# Side-chain changes in a minibinder against a MazG domain-containing protein

The target, a MazG nucleotide pyrophosphohydrolase domain-containing protein from Caldanaerobius, has the sequence: MIKEMEERIDRLLIDKGFKKEWDMIYTSLSRDWGEQFAMKVLKFYLMALITSEIGEYINAVKKGLGAQEEQEEWADIFIRLMNIPILDRFDAQKAVEGKMDKNEKRPYMYGTPQEGKR

The starting binder, 92 residues long, is: MSEEEKERLKELFDEVLDEIDTPADLMKFALLVFLDLRLREKRKRKGGDEEISGKEIAEIILEAFKEIDENPDEIPSPEEIKEKAEEIVERI

The two are predicted to dock like this:
Amino acid sequence: MIKEMEERIDRLLIDKGFKKEWDMIYTSLSRDWGEQFAMKVLKFYLMALITSEIGEYINAVKKGLGAQEEQEEWADIFIRLMNIPILDRFDAQKAVEGKMDKNEKRPYMYGTPQEGKR
Amino acid sequence: MSEEEKERLKELFDEVLDEIDTPADLMKFALLVFLDLRLREKRKRKGGDEEISGKEIAEIILEAFKEIDENPDEIPSPEEIKEKAEEIVERI
């Protein structure tokens, strides 16, 4: 379940000092430039780190480093993605399930809107 | 950090945030975050006036941005970004 993995990742972020890093960034920036700016920076910072993990996955595939390495880099992307709901305190599983419900009702790729229903 | 250093860093933050469009732009942003954090720690430990001006800091940072822009197909790892930030902090 996404919820159980989120809890494991949350503990990892605590134990390895990542949440302390977030707090240091937030505290220093909010003190100088305000809380809205500090939160915006933190969100873009997390997005930048996710992008870096995607880059590592691309490199693993491009260089042919093997299935194990590619899977590890993919896992890093997923773990980093989970940082956003943890920071922003929203239910990642509910968000994904809600979006999946909407996607399952969409027409095929470039299809036209469905005509009227009863 | 001096008020001049803060001013220059804030200007760079604002510029990058306003223009974020590509993965390279996000890498510049991560670099700025690591730099800001590490500079604040370094200046706190020194406990005194810094030797380098805000202009010199901006020039060094913009040089690093140029390197990122020149290699747009090479997305650095989080560790590579941190290492680059440490190199810059050592120069300052």

The site is helical. Target W33, F37, V41, F44, Y45 and A48 form a largely hydrophobic surface, bordered by polar residues such as S28, D32 and S52. The binder meets it with helices 1, 2 and 4 and with loop residues. Every structure and binding outcome described here is computed, not measured. Each round modifies the running best, initially the starting design.

## K6->Y + R40->E

This pair is inferior by the score. Binder K6 and R40 both form salt bridges to target D32, and the variant has no reliable pose. Removing two positive charges and adding a negative one beside an aspartate is a plausible cause.

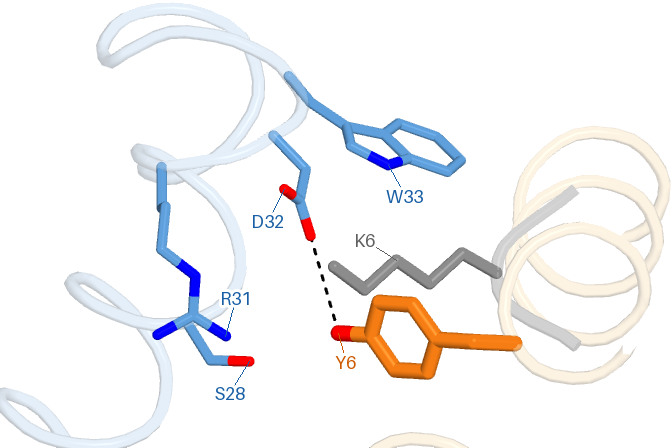
K6->Y near target S28, R31, D32 and W33, with the old side chain gray, the new one orange and the target's residues blue. Dashes in these pictures mark polar contacts in a single prediction; some don't hold up in repeat predictions, and the text doesn't count them.

## I75->T + P78->L

The modelled interaction gets weaker. Binder I75 rests against target T51 and G55, and P78 against target L49, S52 and E53. The variant cannot be placed confidently, and either change could be responsible.

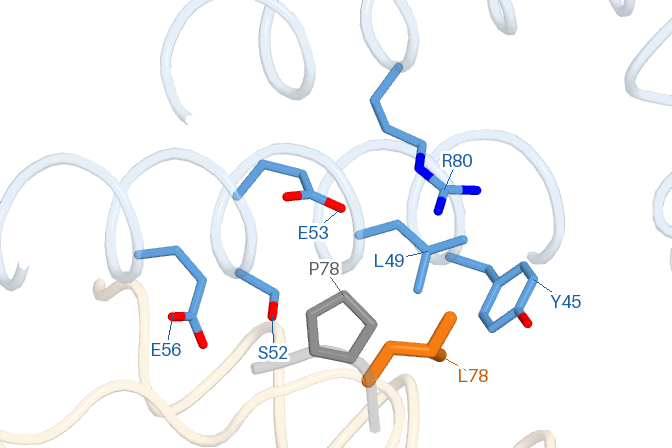
P78->L beside target Y45, L49, S52, E53 and E56.

## P76->N

The calculation is indifferent to this change. The binder loop loses its backbone hydrogen bond to target S52. Elsewhere, binder K6 and L9 gain contacts with target W33 while several others lapse, possibly an even trade.

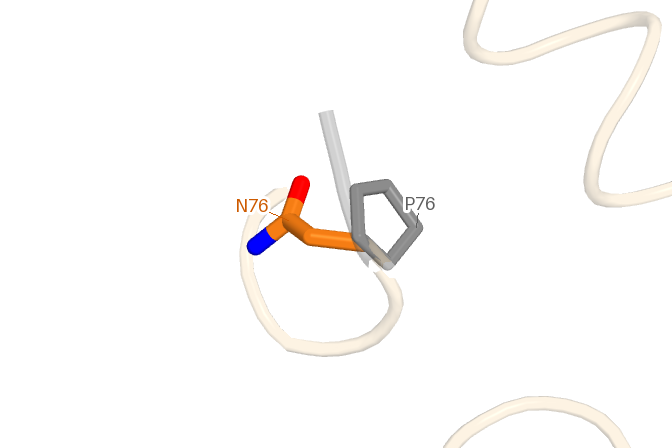
P76->N, with no target residue close enough to draw.

## R40->L

Leucine here is expected to reduce affinity. It cannot reproduce the arginine's salt bridge to target D32, and no dependable pose emerges. As a lone change, it suggests that this polar edge needs the charge.

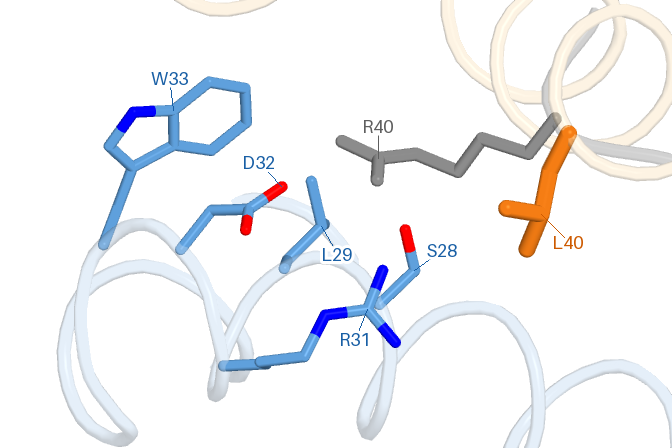
R40->L near target S28, L29, R31, D32 and W33.

## I81->K

The calculation disfavors this change. Binder I81 only grazes target S52, so its contacts do not explain why the pose becomes uncertain. Lysine may disturb the binder's own packing around helix 4.

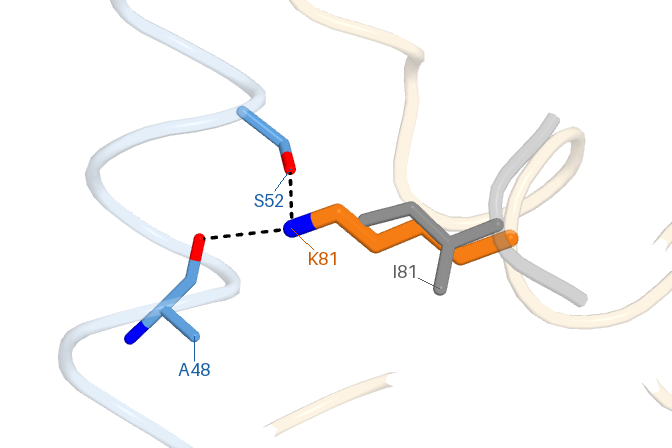
I81->K near target A48 and S52.

## K10->E + F29->P

The variant is inferior by the score. Binder K10 lies against target W33 and F37, and F29 against target V41, F44 and Y45. No convincing pose remains. Proline may break helix 2, although the charge reversal could also contribute.

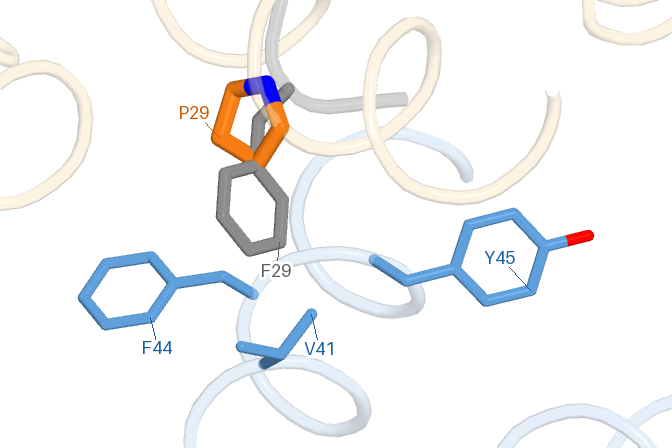
F29->P facing target V41, F44 and Y45.

## F29->L

The modelled interaction gets much stronger, and this becomes the running best. Of the phenylalanine's three partners, leucine keeps only target F44. However, binder F13 now reaches target L29, binder L26 reaches target M47, and binder D36 hydrogen-bonds to target S28. A smaller side chain that still suits a helix apparently lets its neighbors settle onto the target.

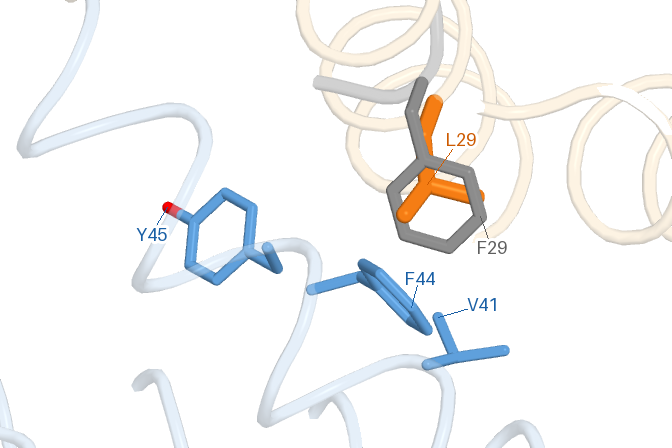
F29->L facing target V41, F44 and Y45.

## D36->T + R40->L

Together these are expected to reduce affinity. Binder D36 and R40 both lose hydrogen bonds to target S28, and the salt bridge to target D32 disappears. Threonine merely brushes target L29, while leucine rests on target S28. Binder I75 also loses its packing. The result fits the earlier losses of R40, without isolating the threonine's effect.

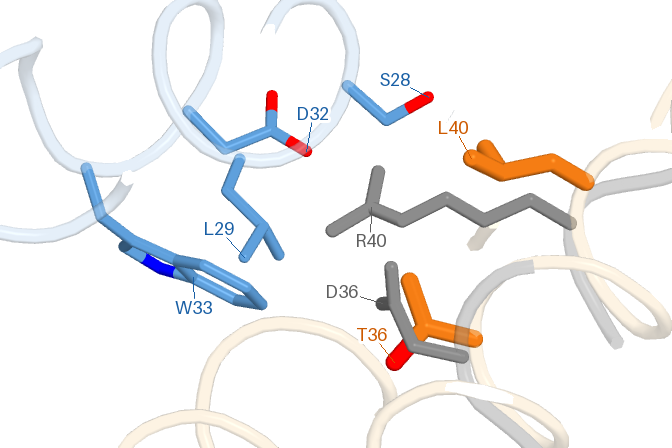
D36->T + R40->L near target S28, L29, D32 and W33.

## I20->L

Predicted affinity is essentially unchanged, so the running best keeps I20. Both side chains lie against target F44, which seems to accept either aliphatic shape.

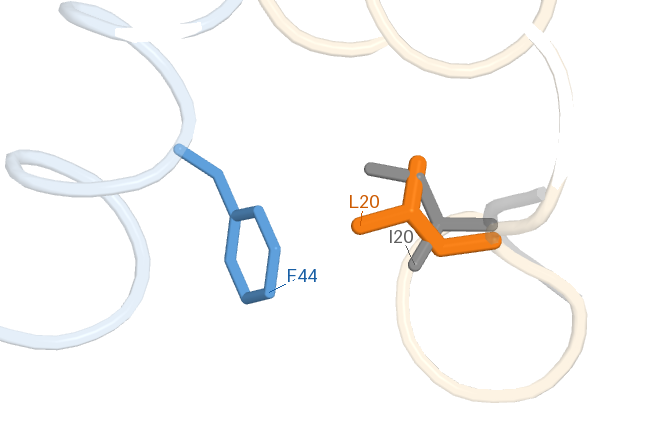
I20->L beside target F44.

## I20->R + P76->K

The calculation strongly disfavors this pair. Arginine abandons target F44, whereas K76 retains the backbone hydrogen bond to target S52. Helix 2 also loses contacts with target M47 and A48. A charge replacing a hydrophobic contact is the likelier culprit, though neither change is tested alone.

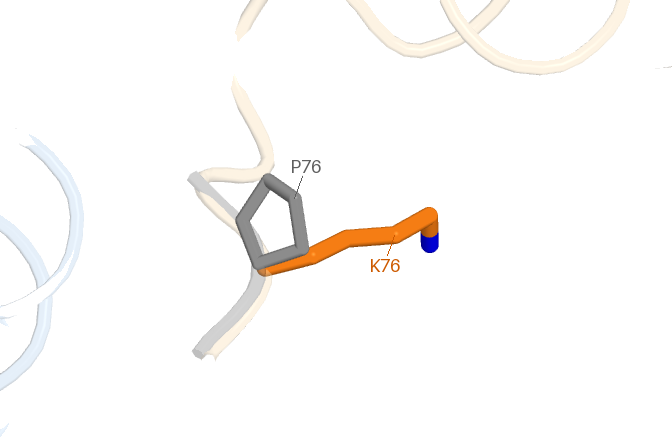
P76->K, with no target residue within drawing range.

## L17->W + S77->D

The modelled interaction gets far weaker. Binder L17 fits against target F37 and F44, and S77 against target E56. The variant has no trustworthy pose. Tryptophan may crowd the aromatic rings, aspartate may repel the glutamate, or both.

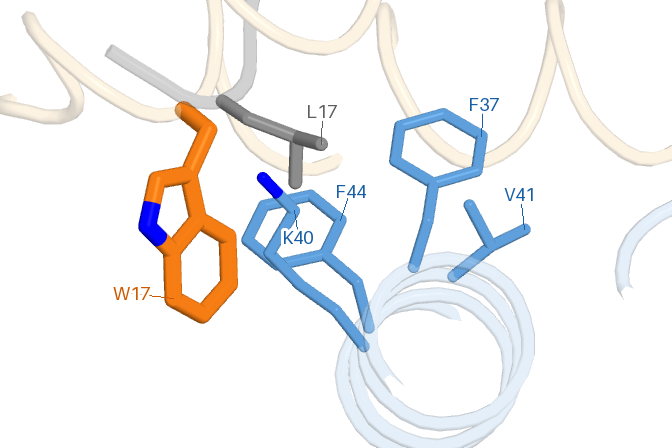
L17->W among target F37, K40, V41 and F44.

## L26->F

This change is inferior by the score. Phenylalanine keeps the leucine's contacts with target M47 and A48 and adds target F44. The contacts alone do not explain the decline, but the ring may be too bulky for a close fit.

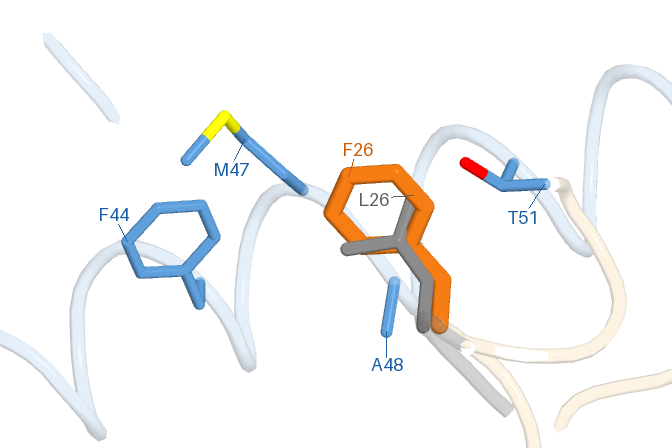
L26->F against target F44, M47, A48 and T51.

## F34->K + P76->E

This combination is expected to reduce affinity sharply. Binder F34 lies on target Y45, and the P76 backbone bonds to target S52. With two new charges the placement becomes uncertain, and their effects cannot be separated.

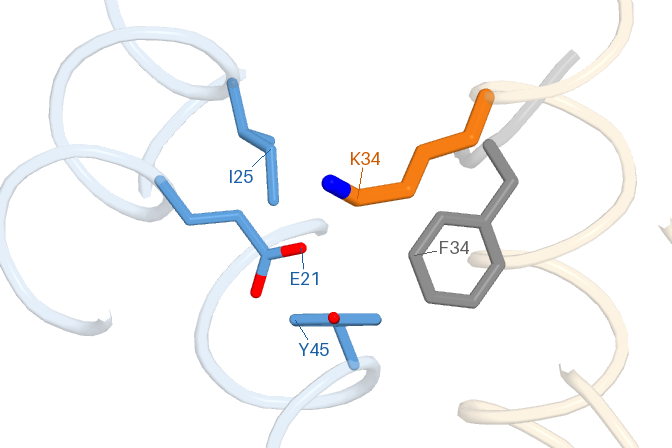
F34->K, laid onto the earlier design's pose, near target E21, I25 and Y45.

## P76->L

The modelled interaction holds steady, and the running best retains proline. The hydrogen bond to target S52 survives, as is reasonable for a bond made by the backbone.

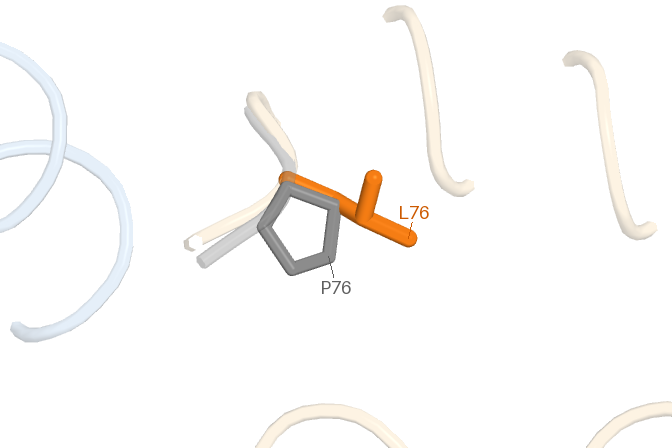
P76->L, with no target residue near enough to show.

## A30->F

By the score, this variant is about level with the running best and is not kept. Alanine scarcely reaches target Y45 and A48, while phenylalanine packs against both and against target L49. Binder M27 and I75 lose target T51, and I75 also loses target G55, which may cancel the gain.

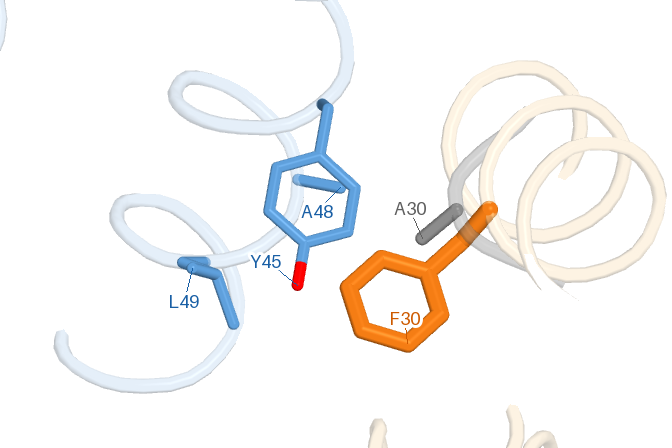
A30->F against target Y45, A48 and L49.

## D36->H

The calculation favors histidine, which joins the running best. The aspartate's hydrogen bond to target S28 gives way to one with target D32, and the ring contacts target S28, L29 and W33. Binder R40 loses its own bond to target S28. Histidine probably suits this mixed polar and aromatic patch, and it removes a negative charge near target D32.

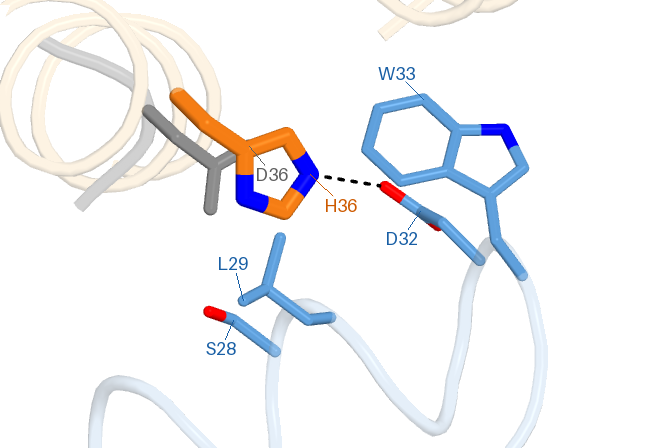
D36->H among target S28, L29, D32 and W33.

## F34->Q + P78->E

The pair is expected to enhance affinity, and both changes are kept. Glutamine replaces ring packing on target Y45 with a hydrogen bond. Glutamate keeps the proline's contact with target L49, loses target S52 and forms a salt bridge to target R80, despite lying near the like-charged target E21. Either new polar bond could account for the gain.

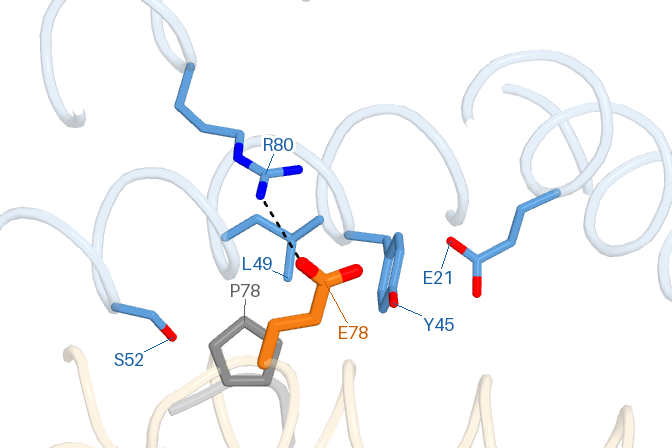
P78->E near target E21, Y45, L49, S52 and R80.

## The design carrying F29->L + F34->Q + D36->H + P78->E

The overall best is far superior to the start by the score, and its interface is predicted with confidence. Its sequence is: MSEEEKERLKELFDEVLDEIDTPADLMKLALLVQLHLRLREKRKRKGGDEEISGKEIAEIILEAFKEIDENPDEIPSEEEIKEKAEEIVERI

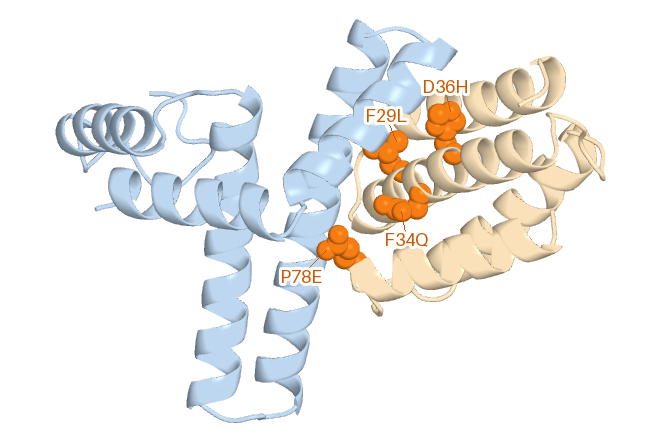
The final complex, with the target pale blue, the binder pale orange and the side chains that differ from the start as orange spheres.

## What the target wants from a binder

The predictions favor a hydrophobic center of well-fitted side chains. Binder F13, L17, I20, L26, M27, L29 and V33 cover the surface from target W33 to A48. Leucine is preferred to phenylalanine at binder positions 26 and 29, and either isoleucine or leucine serves at 20. Extra bulk at 30 brings no predicted benefit.

Around this center, the predictions favor matched polar groups: binder H36 and R40 facing target D32, and, supported only as a pair, binder Q34 facing target Y45 with E78 facing target R80. Binder position 76 contributes through its backbone and tolerates asparagine or leucine.

The calculations argue against losing binder R40 or placing lysine at 81. With less certainty, because these changes come in pairs, they also discourage proline at 29, arginine at 20, tryptophan at 17, lysine at 34 and an acidic residue opposite target E56.